The target was the protein component of ribonuclease P from Bacteroidota, part of the enzyme that matures the 5′ end of transfer RNA. The site spanned a helix, neighbouring strands and their loops, where hydrophobic side chains lay among basic and polar ones. The binder was a 112-residue nanobody.

Target sequence: MSFSYPKKEKLKSQKLIEKLFSEGKSIGAYPLRIVYLKSNFEDDTRFKTGVSVSKRNFKNAVDRNHIKRLLREAYRLNKAVYFNNILSSYALMILYIGKDGTDFESINTKMKDLLDAFSKKVSETK

Starting nanobody: EVQLVESGGGLVQAGGSLRLSCVASGITIKNAWMAWYRQPPGNERDWVATIIDNFTKYADSVKGRFTVSRDNAKNTLYLQMNSLEPEDTATYYCWDNEHDIWGQGTLVTVSS

In silico complex, binder last:
Amino acid sequence: MSFSYPKKEKLKSQKLIEKLFSEGKSIGAYPLRIVYLKSNFEDDTRFKTGVSVSKRNFKNAVDRNHIKRLLREAYRLNKAVYFNNILSSYALMILYIGKDGTDFESINTKMKDLLDAFSKKVSETK
Amino acid sequence: EVQLVESGGGLVQAGGSLRLSCVASGITIKNAWMAWYRQPPGNERDWVATIIDNFTKYADSVKGRFTVSRDNAKNTLYLQMNSLEPEDTATYYCWDNEHDIWGQGTLVTVSS
Repeated sequence: MSFSYPKKEKLKSQKLIEKLFSEGKSIGAYPLRIVYLKSNFEDDTRFKTGVSVSKRNFKNAVDRNHIKRLLREAYRLNKAVYFNNILSSYALMILYIGKDGTDFESINTKMKDLLDAFSKKVSETK
Repeated sequence: EVQLVESGGGLVQAGGSLRLSCVASGITIKNAWMAWYRQPPGNERDWVATIIDNFTKYADSVKGRFTVSRDNAKNTLYLQMNSLEPEDTATYYCWDNEHDIWGQGTLVTVSS
């Protein structure tokens, strides 16, 4: 399992992002929410993941970029543990929906909760 | 009973503006995943915009011209449409993702 978050695993396709927000589903673990859509990728990538912070809650780009960095770091450190048993491929967007500033410890704790809930939801059989 | 009721449609000249409303009853839409779709005459329903909590996303065809918003006190979803084009002519629907509930639609006609 890798702790890296390489360029090929980053959600960048505008078409796929639109499909994610038009056809996807979500799970929350306040102050985080994950939007997900089962997908197929040509390059054998299992997950393409992006992060986002609400401009309505954080008008300062510096503050948004700080939170995005915390989200990416927490995701990078935890994805291997929670994605181990997921068989299908997914497009993911992790949202920070909190209204207050945060720190890595808080984000990391909730990232574990979020990814655990996501993994359990998509690993369920019929 | 759960209901979504759209209003605010009508005839408008190209370049004009309209604001659509979607009033929810029987559920609260606070923090919910809500969306706007549109169905042009004789075509399939197309995604327009999504709001989840305070996050918004837009189809490329409307980005910069349309704004989705929510008034939690009124349990109402809005779509502000500016710089309207004839291609925006459609019946506009609001949708609640969690309950898979659609409104009845409101017709918007943009004349050139």

All structures and binding effects described here were predicted by computation, not measured. Residues are numbered sequentially along each chain, not by an antibody scheme.

In the starting model, target Phe21 was surrounded by binder Trp33 of CDR1, framework Trp47, and Thr50, Ile52 and Lys57 of CDR2. Binder Asp53 formed a salt bridge with target Arg33, while binder Asn54 and Phe55 lay against target Arg56 and Leu95, respectively. Each design was made from, and compared with, the best so far, termed the template.

## Design 1: I52M/Y58F

Grafting I52M/Y58F onto the template greatly loosened its predicted grip. Binder Ile52 had packed against target Phe21 and Arg33, whereas binder Tyr58 only grazed target Glu18 and Arg56. The mutant could not be placed reliably, and the two effects could not be separated.

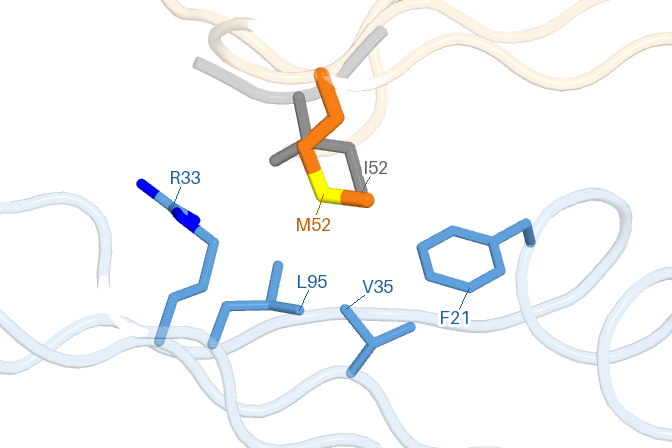
I52M beside target Phe21, Arg33, Val35 and Leu95, with the old side chain gray, the new one orange and target residues blue. In every panel, a dashed line is a polar contact in that particular model; the description keeps to bonds found in a majority of the models.

## Design 2: I52P

I52P counted as a heavy loss for predicted binding. No dependable complex emerged. Proline probably could not cover target Phe21 and Arg33 as isoleucine had, and its ring may have distorted the CDR2 backbone.

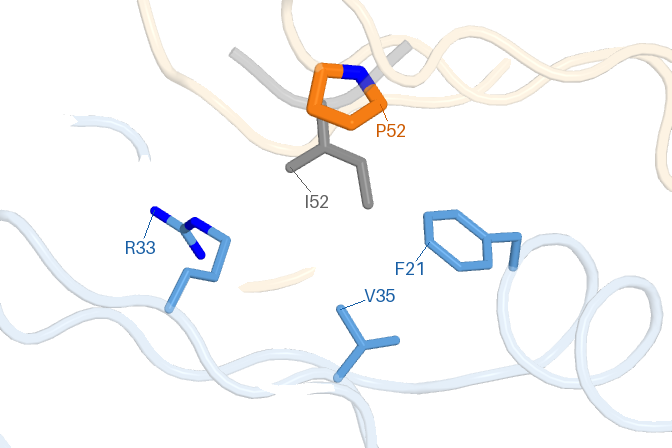
I52P beside target Phe21, Arg33 and Val35.

## Design 3: N54D/F55L

According to the structural model, N54D/F55L decreased binding. Binder Asn54 had hydrogen-bonded to target Asn57, and binder Phe55 had rested on target Ser52 and Leu95. With the new arrangement uncertain, losing either the amide or the ring could have been responsible.

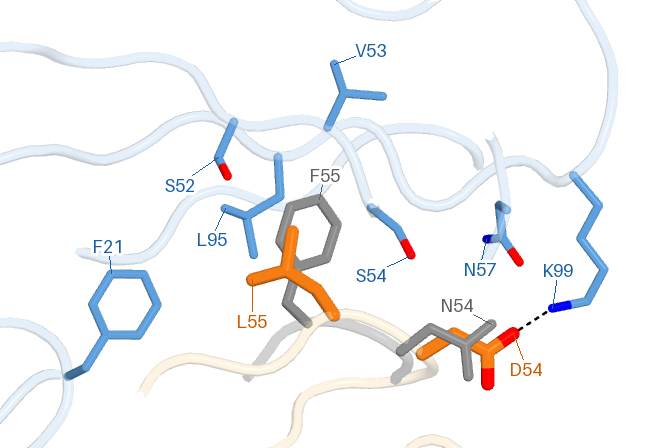
N54D/F55L near target Ser52, Asn57 and Leu95.

## Design 4: N54L

Introducing N54L weakened the template's predicted hold. Leucine resembles asparagine in size, but its side chain cannot hydrogen-bond to target Asn57. This offered a plausible explanation, although no trustworthy pose was available to support it.

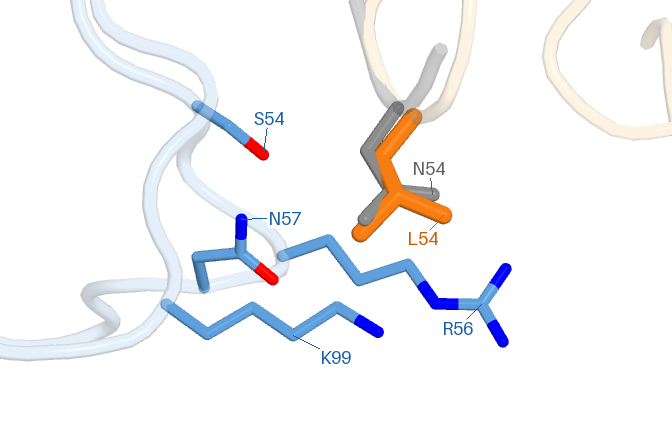
N54L among target Ser54, Arg56, Asn57 and Lys99.

## Design 5: N97S

N97S was a setback for predicted binding. Binder Asn97, in CDR3, had hydrogen-bonded to the backbone of target Gly24; serine, perhaps too short, made no lasting contact. Backbone hydrogen bonds from binder Asp60 and Val68 to target Glu18 and Arg56 also disappeared.

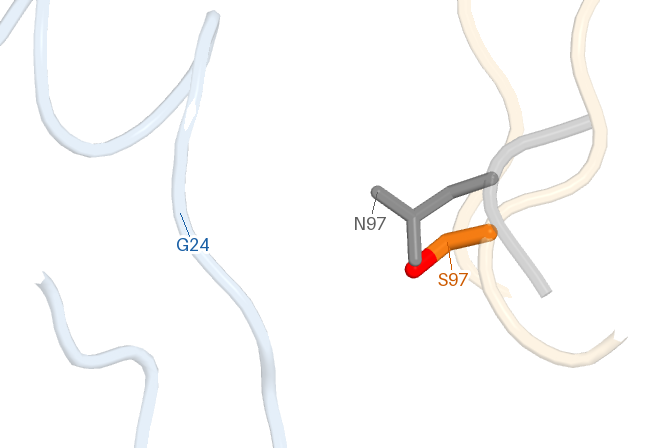
N97S beside target Gly24.

## Design 6: W33F

In the model, W33F increased binding, and this design became the template. The smaller ring kept tryptophan's packing against target Phe21, Gly24 and Lys25 but gave up Ser26 and Val35. The backbone bonds of binder Asp60 and Val68 were lost here too, suggesting that they were dispensable. Phenylalanine may have fitted more comfortably, although the contacts alone did not explain the gain.

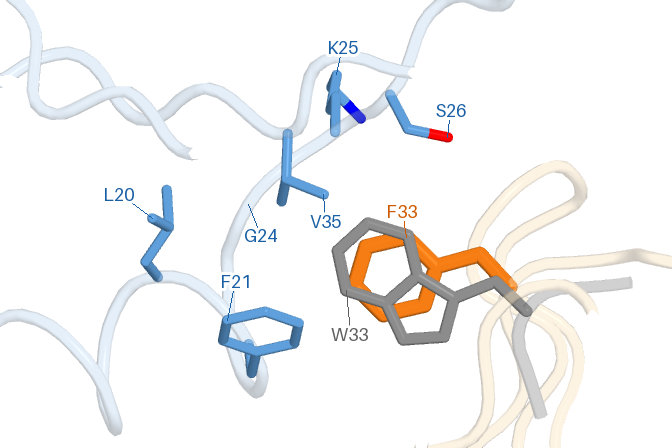
W33F against target Phe21, Gly24, Lys25, Ser26 and Val35.

## Design 7: F55D

Placing F55D on the new template sharply loosened its modelled grip. In that template, binder Phe55 lay across target Ser52, Val53, Ser54, Leu95, Tyr96 and Ile97. The mutant had no credible pose, probably because a short, charged side chain was poorly suited to this uncharged patch.

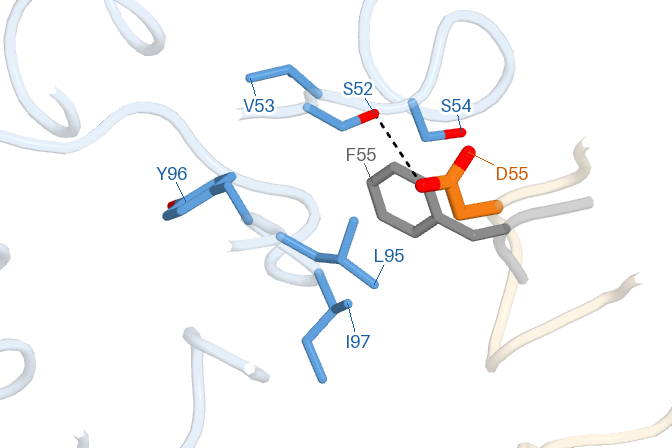
F55D beside target Ser52 to Ser54 and Leu95 to Ile97.

## Design 8: T28N/E98K

T28N/E98K was roughly neutral for predicted binding and was not retained. Neither binder position, 28 in CDR1 or 98 in CDR3, touched the target consistently before or after mutation.

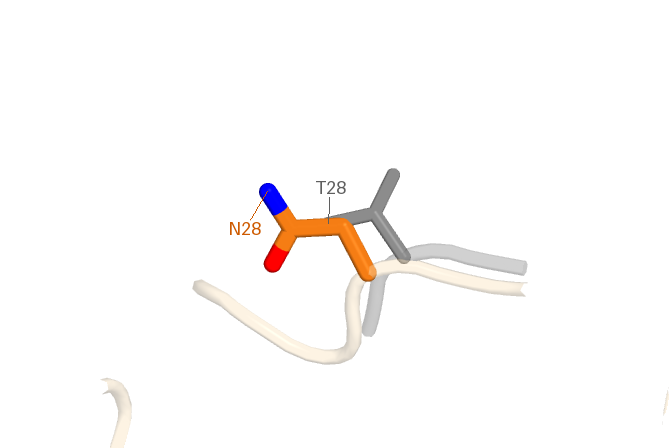
T28N, with no target residue near enough to be drawn.

## Design 9: N31G/E98K

The model indicated that N31G/E98K increased binding, and both mutations were carried forward. Binder Gly31 preserved asparagine's backbone hydrogen bond to target Arg33, binder Lys98 made no stable contact, and binder Lys57 gained packing against target Ile17. The neutral result with E98K in the previous design pointed towards glycine, which may have relaxed CDR1, but N31G was never tested alone.

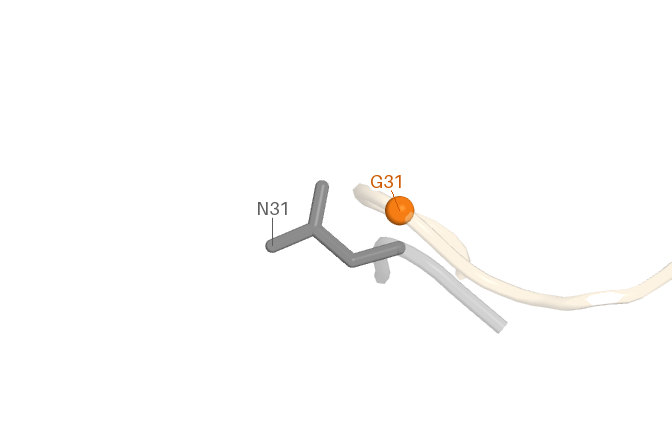
N31G, with no target residue within drawing range.

## Design 10: D53E/F55I

Adding D53E/F55I weakened the template's predicted hold. Binder Glu53 retained both the salt bridge to target Arg33 and the packing against Ile97. Binder Ile55, however, reached only target Ser54 and Leu95. Reduced coverage of this patch seemed the likelier cause, though neither mutation was isolated.

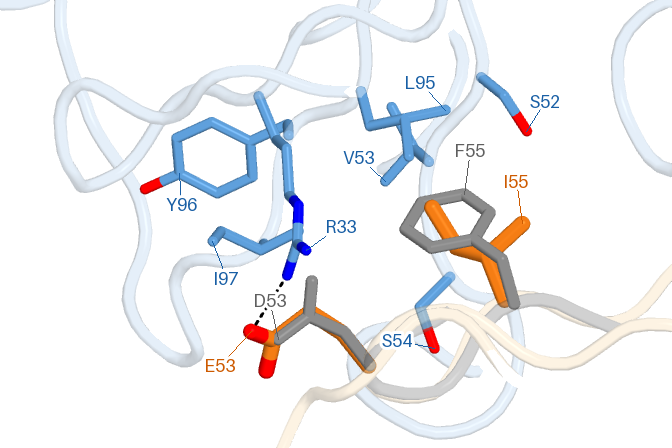
D53E/F55I near target Arg33, Ser54, Leu95 and Ile97.

## Design 11: F55M/N97M

F55M/N97M amounted to a severe loss in computed binding. It removed both the ring lying on the target Leu95 patch and the amide bonded to target Gly24. Flexible methionines presumably substituted poorly, but the complex was too uncertain to show how.

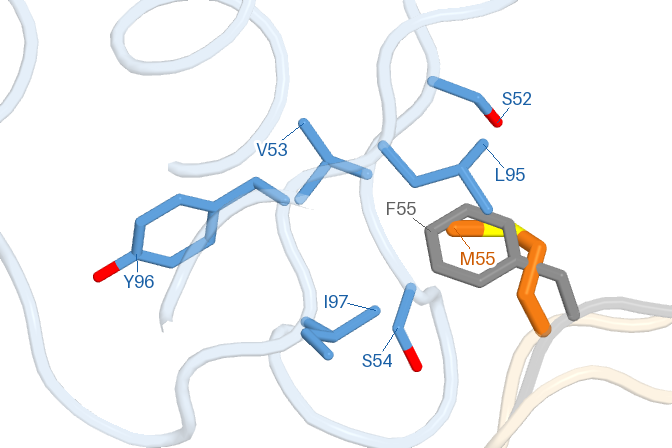
F55M beside target Ser52 to Ser54 and Leu95 to Ile97.

## Design 12: I52M

According to the model, I52M alone greatly decreased binding. Methionine kept isoleucine's contacts with target Phe21, Arg33 and Val35 and added Leu95, but binder Asn54 and Lys57 lost their packing against target Arg56 and Ile17. The longer, unbranched chain may have displaced the surrounding loop, so touching more residues did not imply a better fit.

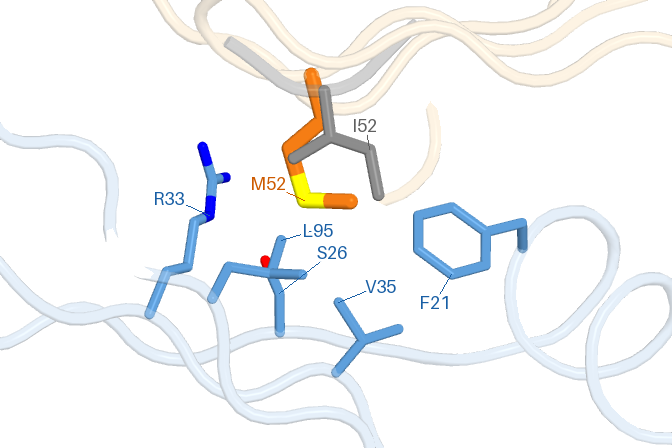
I52M among target Phe21, Ser26, Arg33, Val35 and Leu95.

## Design 13: T50D/D53P

Grafting T50D/D53P onto the template drastically loosened its predicted grip. Binder Thr50 had packed against target Phe21 and hydrogen-bonded to its backbone, while binder Asp53 had paired with target Arg33. No reliable pose was found; burying a charge or removing the salt bridge could each have been costly.

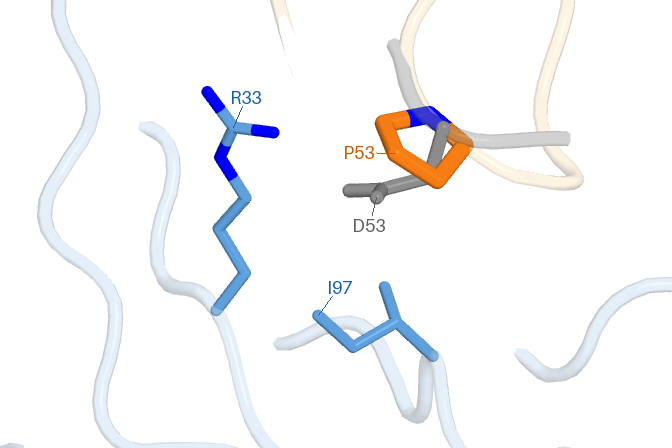
D53P, overlaid on the template's pose, beside target Arg33 and Ile97.

## Design 14: F55A

F55A was a major setback for predicted binding. Alanine made no persistent contact with the patch around target Leu95, and binder Phe33 and Lys57 lost their packing against target Phe21 and Ile17, respectively. The ring therefore appeared to steady the interface beyond its own contacts.

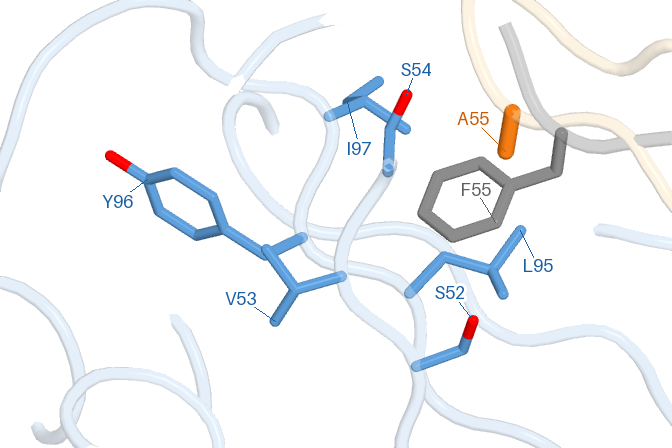
F55A beside target Ser52 to Ser54 and Leu95 to Ile97.

## Design 15: G31R/N54R

In the structural model, G31R/N54R decreased binding. Both positions kept their contacts, but binder Arg54 brought positive charge close to target Arg56 and Lys99, and binder Asp53 lost its salt bridge to target Arg33. Poorer electrostatics was a likely cause, to which either arginine could have contributed.

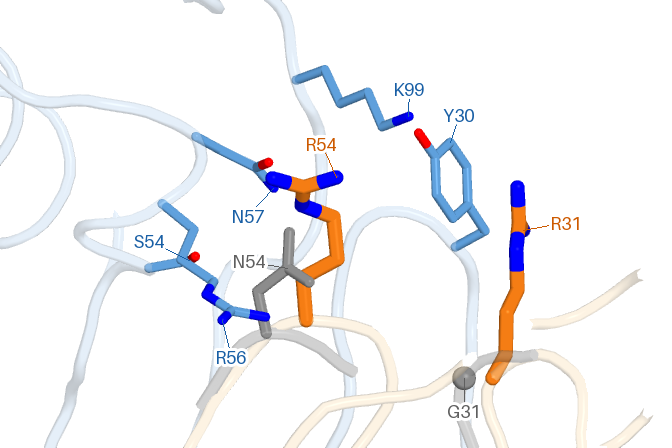
G31R/N54R with target Tyr30, Ser54, Arg56, Asn57 and Lys99.

## Design 16: G31T/F33Y

Introducing G31T/F33Y greatly weakened the predicted hold. Binder Thr31 kept the backbone bond to target Arg33. Binder Tyr33 gained hydrogen bonds to the backbone of target Leu20, Phe21 and Gly24, but no longer packed against Phe21, and the salt bridge of binder Asp53 disappeared. The new bonds apparently did not offset these losses, which could not be assigned to either mutation alone.

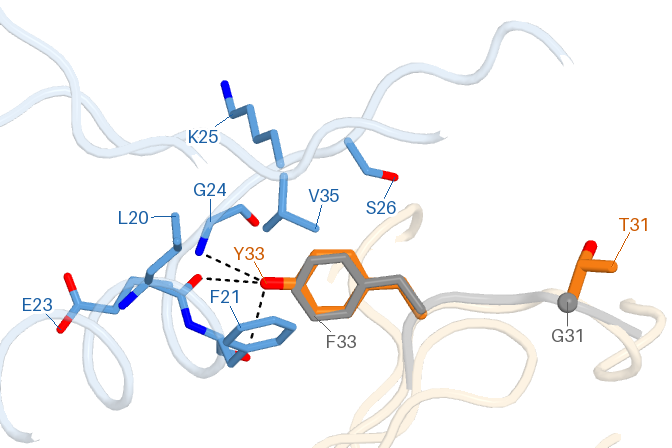
G31T/F33Y with target Leu20, Phe21, Gly24, Lys25, Ser26 and Val35.

## The resulting interface

Design 9, carrying N31G/W33F/E98K, was the best overall. Its predicted binding was far better than that of the starting nanobody, and its interface was modelled with moderate confidence.

Final sequence: EVQLVESGGGLVQAGGSLRLSCVASGITIKGAFMAWYRQPPGNERDWVATIIDNFTKYADSVKGRFTVSRDNAKNTLYLQMNSLEPEDTATYYCWDNKHDIWGQGTLVTVSS

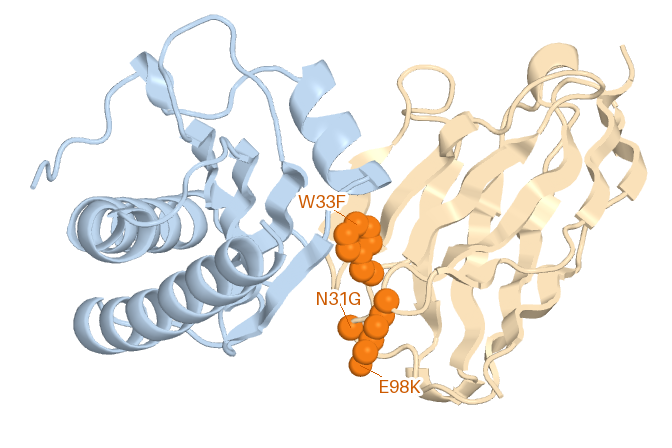
The final complex, with the target pale blue, the binder pale orange and the side chains changed by N31G/W33F/E98K as orange spheres.

The predictions favored closely fitted hydrophobic side chains on the binder: phenylalanine at 33 and branched isoleucine at 52 against target Phe21, and phenylalanine at 55 across the target Leu95 patch. Around this core, they favored keeping an acid at binder position 53 for target Arg33, asparagines at 54 and 97 for target Asn57 and Gly24, and threonine at 50 for the backbone of target Phe21. Glycine appeared to suit position 31, although the evidence at 31, 50 and 53 came only from paired mutations. The models argued against smaller or charged replacements for binder Phe55, methionine or proline at 52, added positive charge near target Arg56 and Lys99, and trading the packing on target Phe21 for extra hydrogen bonds.